# Substitutions in a nanobody against an outer-membrane lipoprotein carrier protein

Target, the carrier protein from Colwelliaceae: MKLFKNVSLLATLISLALSANSVAQTPSAEPASSTQGLSTAQPLIDAKIELMVKLEKVAFFSADFNQQIFDQEGNSLQQGTGKFSVSKPNLIHWQTLSPDESLIVSDGENLWFYDPFVEQVSVYTLASAIANTPILLLSSNDPQLWQDYAVSKIAKNRYAIVAKGQDSRVKSLTLSFANSEHTPKLIAVEMLDTTGQLSVIKLLNHGSAPNPALFSFSVPEGVYLDDQR

Starting nanobody: QVQLQESGGGLVQPGGSLRLSCTASESIDNMYYIGWYRQISGKERELVARINIITDDPDYSDSVKGRFTITRDNTKNTVYLQMNSLKRGDTAVYYCNALYIDELDVEVIWGQGTQVTVSS

The site lay mostly on target strands, where nonpolar residues such as Phe70, Ile154, Ala188, Leu192 and Leu198 mixed with polar ones such as Lys171, Thr174, Glu190 and Lys202. A target loop from Asp71 to Gly74 completed it.

All structures and binding effects here came from computation, not experiment. Each mutant was compared with the template, the best design up to that point. Substituted residues always belong to the nanobody, and numbering is sequential along each chain rather than by an antibody scheme.

## Leu104Asp

Leu104, in CDR3, rested against target Ala188 and Lys202. With aspartate there, predicted binding was much weaker, and no reliable pose emerged. A carboxylate probably could not replace the leucine's nonpolar contact, even with a lysine nearby.

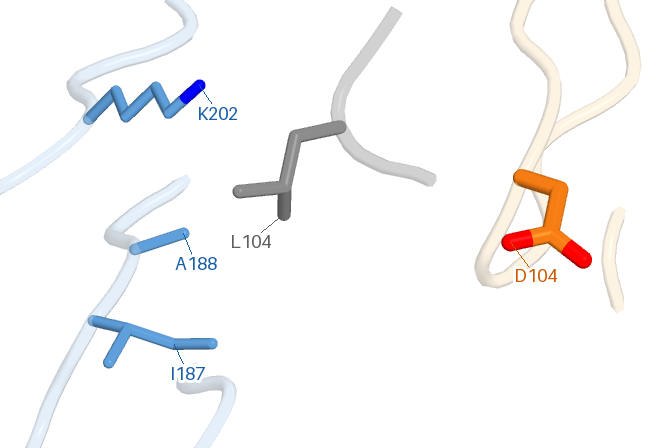
Leu104Asp overlaid on the earlier pose near target Ile187, Ala188 and Lys202, with the old side chain gray, the new one orange and target residues blue. Throughout, dashed lines are the polar contacts of just the one model drawn; the text goes by what most predictions agree on, which may be fewer bonds.

## Asn30Glu and Val106Tyr

Asn30, in CDR1, touched target Ile154, and Val106, in CDR3, touched target Phe70. The mutant was far inferior by the score and could not be placed with confidence. Either a charge beside the isoleucine or a bulky ring beside the phenylalanine might have been responsible.

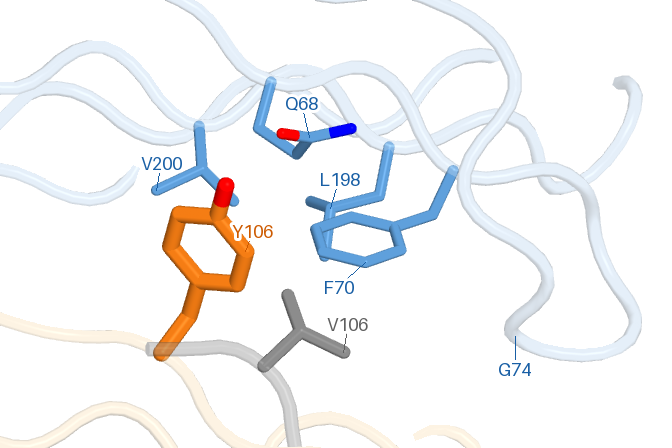
Val106Tyr with target Gln68, Phe70, Gly74, Leu198 and Val200.

## Asp57Trp and Val108Arg

Asp57, in CDR2, formed a salt bridge with target Lys171, while Val108, in CDR3, only grazed target Glu73 and Gly74. This mutant was predicted to bind much more weakly, and its pose was uncertain. Tryptophan could not preserve the salt bridge, but the added bulk at either position may also have mattered.

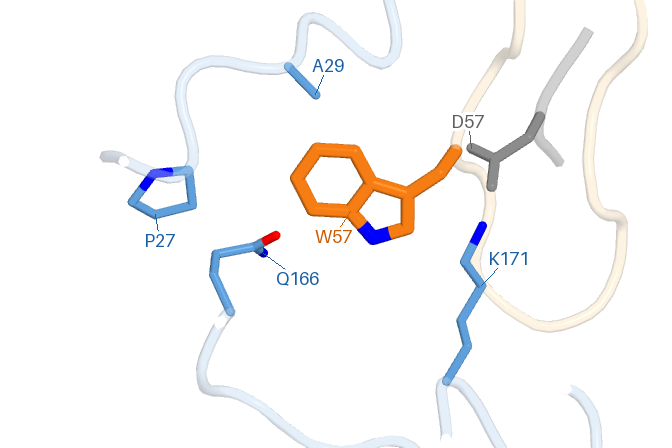
Asp57Trp with target Pro27, Ala29, Gln166 and Lys171.

## Asn30Ser and Ile53Leu

Asn30 lay against target Ile154, whereas Ile53, in CDR2, had no lasting contact with the target. The mutant was expected to be a stronger binder, and both substitutions entered the template.

Ser30 kept the Ile154 contact, Leu53 still made none, and nanobody Tyr33 gained a hydrogen bond to the backbone of target Gly196. The loops may have settled more favorably, though neither substitution could be credited alone.

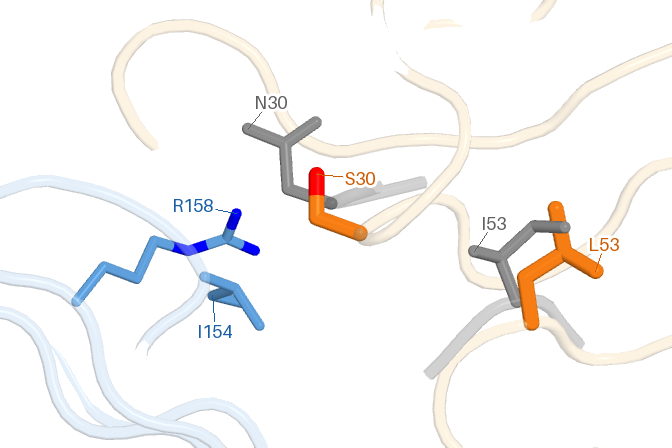
Asn30Ser and Ile53Leu with target Ile154 and Arg158.

## Ile34Met

Ile34, in CDR1, made no steady contact with the target. Methionine there was predicted to give tighter binding and was carried forward.

Met34 also stayed clear of the target, but its neighbor Tyr33 now packed against target Gly196. Position 34 usually faces a nanobody's core, so the flexible methionine may have adjusted the loop from beneath.

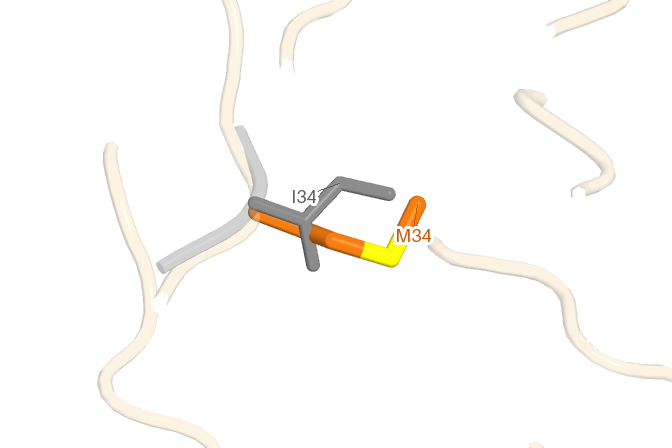
Ile34Met, with no target residue close enough to be drawn.

## Ile54Arg

Ile54, in CDR2, sat against target Val162 and Leu192. The arginine mutant was expected to be a far weaker binder.

Arg54 reached target Ile154, Arg158 and Thr174 and formed a salt bridge with target Glu190, but this put it near the like charge of Arg158. Nanobody Ser30 lost its contact with target Ile154, and Tyr33 its packing on target Gly196. Repulsion and lost nonpolar contact apparently outweighed the new bridge.

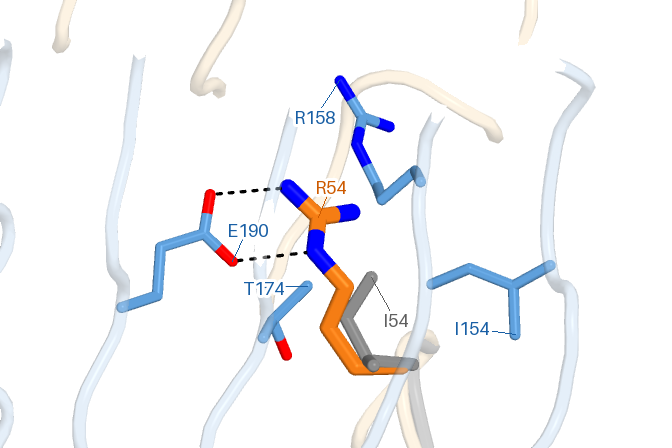
Ile54Arg with target Ile154, Arg158, Thr174 and Glu190, the old binder overlaid on the new pose.

## Tyr32Lys and Thr55Arg

Tyr32, in CDR1, hydrogen-bonded to target Thr174 and Glu190 and leaned on target Leu192 and Leu198. Thr55, in CDR2, touched target Lys171. Predicted binding became much weaker, with no dependable pose. Removing the ring and bringing a positive charge toward Lys171 were both plausible causes.

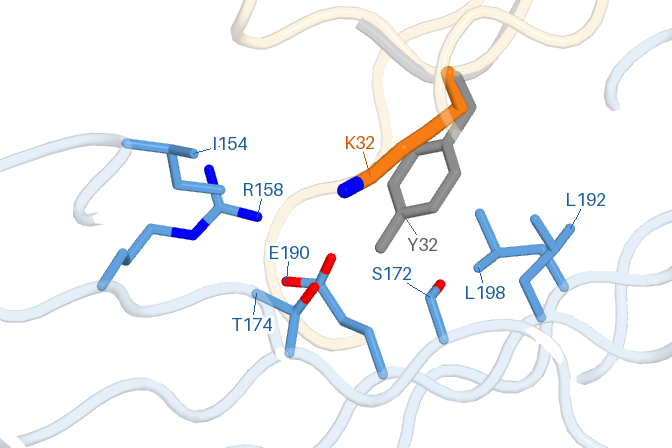
Tyr32Lys overlaid on the earlier pose, with target Thr174, Glu190, Leu192 and Leu198 among the residues drawn.

## Tyr32Phe

This substitution kept the ring of Tyr32 but removed the hydroxyl that bonded to target Thr174 and Glu190. By the score, the mutant was far inferior.

Phe32 touched target Glu190 and Leu198, without the hydrogen bonds or the Leu192 contact. Nanobody Tyr33 and Leu104 lost their packing on target Gly196 and Ala188, respectively, although nanobody Asp57 regained its salt bridge with target Lys171. The hydroxyl probably anchored the ring and helped position the wider interface.

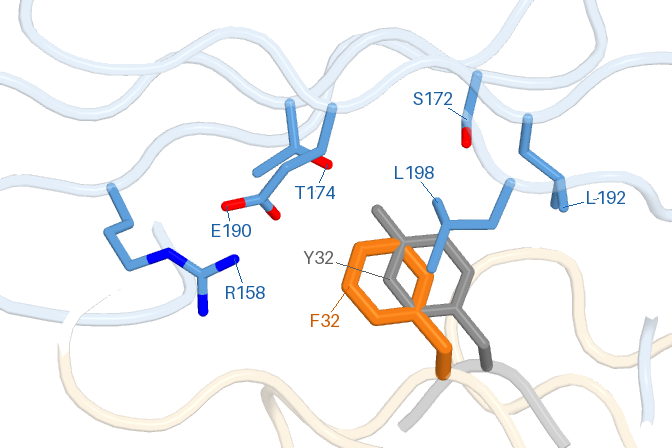
Tyr32Phe with target Arg158, Ser172, Thr174, Glu190, Leu192 and Leu198.

## Leu99Asp

Leu99, in CDR3, lay against target Glu73 in the template. The aspartate mutant was predicted to bind far more weakly and had no convincing pose. A negative charge was likely unwelcome beside this acidic loop.

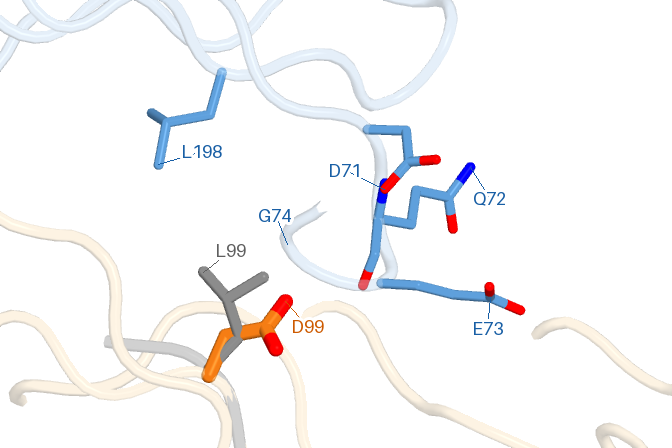
Leu99Asp overlaid on the earlier pose near target Asp71, Gln72, Glu73, Gly74 and Leu198.

## Ser30Lys

Ser30 contacted target Ile154. Lysine in its place made predicted binding much weaker.

Lys30 found no steady partner, while nanobody Tyr32 and Tyr33 lost their packing on target Leu192 and Gly196, respectively. A long, charged side chain seemed ill suited here, which would also fit the earlier mutant containing Glu30.

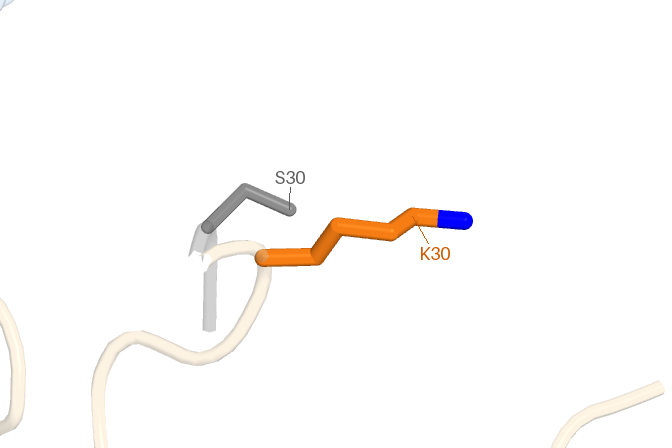
Ser30Lys, with the old binder overlaid on the new pose and no target residue near enough to be drawn.

## Asn52Glu and Leu104Asp

Asn52, in CDR2, just brushed target Leu192, and Leu104 rested on target Ala188 and Lys202. The mutant was inferior by the score.

Nanobody Glu52 and Asp57 both formed salt bridges with target Lys171. Asp104 still touched target Lys202 but left Ala188 and lay near the like charge of Glu190. The salt bridge from nanobody Asp105 to target Lys202 disappeared, as did Tyr33's packing on target Gly196. The new bridges may have partly offset Asp104, but the template had also changed since that substitution was tested alone.

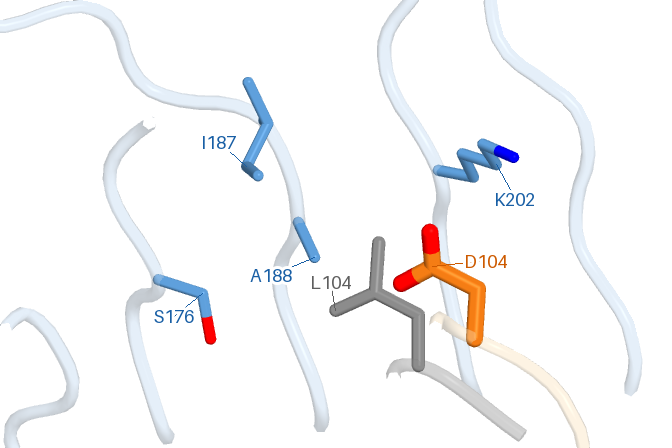
Leu104Asp with target Ser176, Ile187, Ala188 and Lys202.

## Ser27Ile

Ser27, in CDR1, had no consistent partner on the target. With isoleucine, the nanobody was expected to be a weaker binder.

Ile27 made no steady contact either, yet the pose shifted. Nanobody Asp29 gained contact with target Ala155 and a backbone hydrogen bond with target Arg158, and nanobody Arg50 formed a salt bridge with target Glu73. Meanwhile, Ser30, Tyr32 and Tyr33 lost links to target Ile154, Leu192 and the Gly196 backbone, respectively. The branched side chain may have reshaped CDR1.

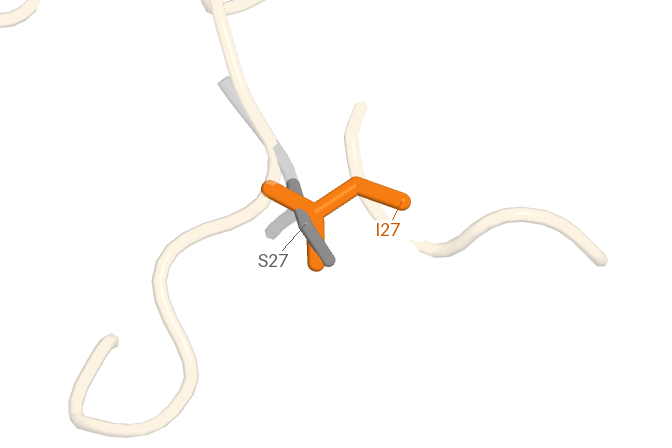
Ser27Ile, with the old binder overlaid on the new pose and no target residue within drawing range.

## Leu104Thr

Leu104, which contacted target Ala188 and Lys202, was replaced this time by an uncharged residue. Predicted binding was much weaker, and no trustworthy pose was found. Threonine and aspartate are both shorter and more polar than leucine, which suggested that the position needed nonpolar reach, and that charge was not the whole explanation.

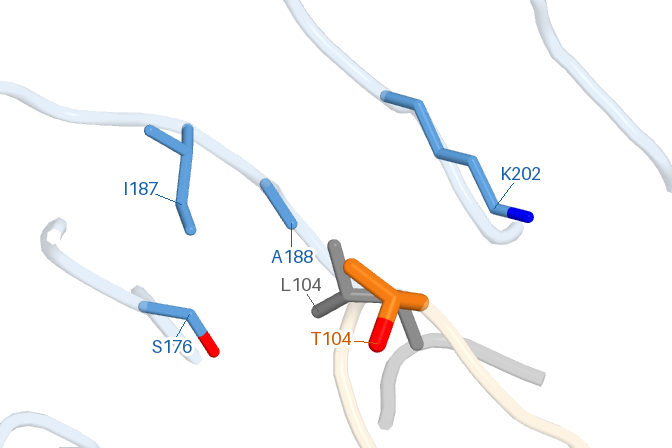
Leu104Thr overlaid on the earlier pose near target Ser176, Ile187, Ala188 and Lys202.

## Tyr33Asn

Tyr33 touched target Gln72 and Gly196 and hydrogen-bonded to the Gly196 backbone. The asparagine mutant was predicted to bind more weakly.

Asn33 bonded to the backbone of target Gln72 instead, and nanobody framework residue Tyr37 lost its hydrogen bond to target Glu73. Asparagine was probably too short to span the two target loops as tyrosine had.

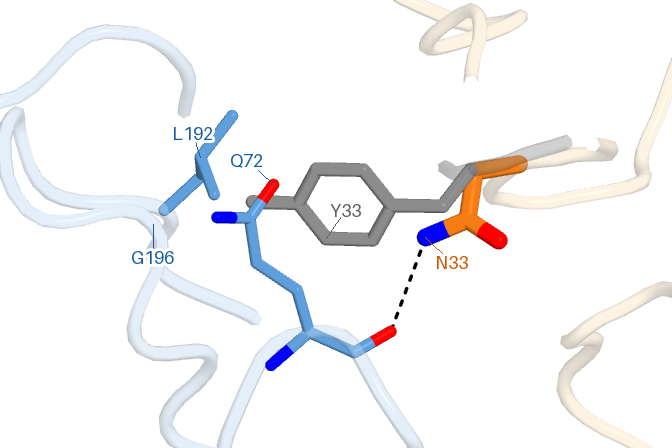
Tyr33Asn with target Gln72, Leu192 and Gly196.

## Ile54Leu

Ile54, seated on target Val162 and Leu192, was exchanged for its isomer. The score rated this mutant inferior.

Leu54 only skimmed target Ala160, Val162, Ser172 and Thr174, and nanobody Tyr32 and Tyr33 lost their packing on target Leu192 and Gly196, respectively. Together with the arginine result, this suggested that the patch needed isoleucine's shape as well as its hydrophobicity.

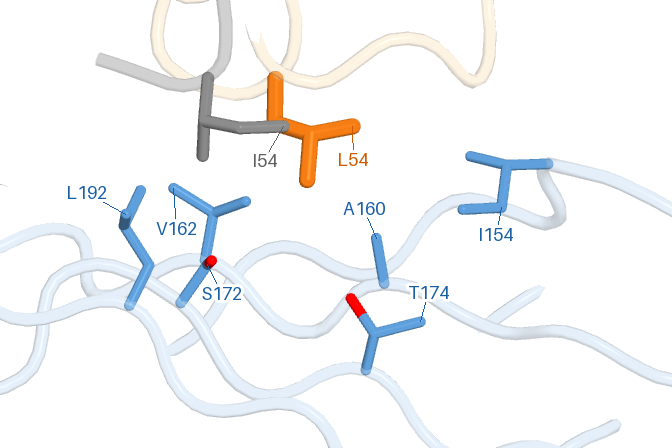
Ile54Leu with target Ile154, Ala160, Val162, Ser172, Thr174 and Leu192.

## The final design and what the target wants

The best design carried Asn30Ser, Ile34Met and Ile53Leu. It was far superior to the start by the score, and its interface was predicted with confidence.

Final nanobody: QVQLQESGGGLVQPGGSLRLSCTASESIDSMYYMGWYRQISGKERELVARINLITDDPDYSDSVKGRFTITRDNTKNTVYLQMNSLKRGDTAVYYCNALYIDELDVEVIWGQGTQVTVSS

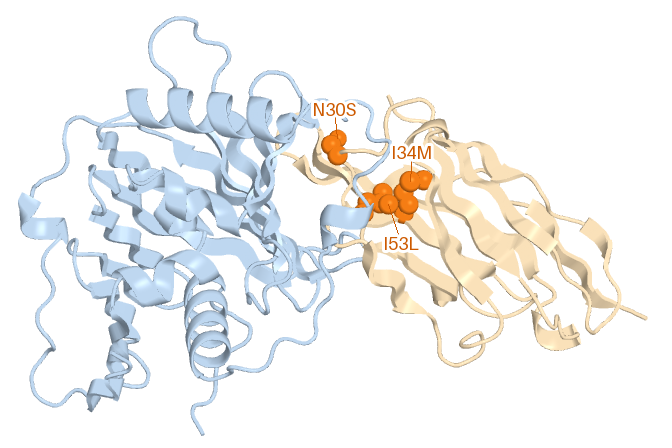
The final complex, with the target pale blue, the binder pale orange and side chains that differ from the start as orange spheres.

The predictions favored two tyrosines in the nanobody's CDR1: Tyr32, with its hydroxyl bonded to target Thr174 and Glu190, and Tyr33, spanning target Gln72 and Gly196. They also favored well-fitted nonpolar side chains, with Ile54 on target Val162 and Leu192, Leu99 beside target Glu73, and Leu104 on target Ala188 and Lys202. A small, neutral residue suited position 30, next to target Ile154, and methionine at 34 apparently helped without touching the target.

The predictions disfavored charges at nanobody positions 30, 54, 99 and 104, shorter polar residues at 33 and 104, and isoleucine at 27. Even removing the hydroxyl at 32 or moving a branch at 54 weakened predicted binding, and no mutant that gained a salt bridge while giving up this packing surpassed the template.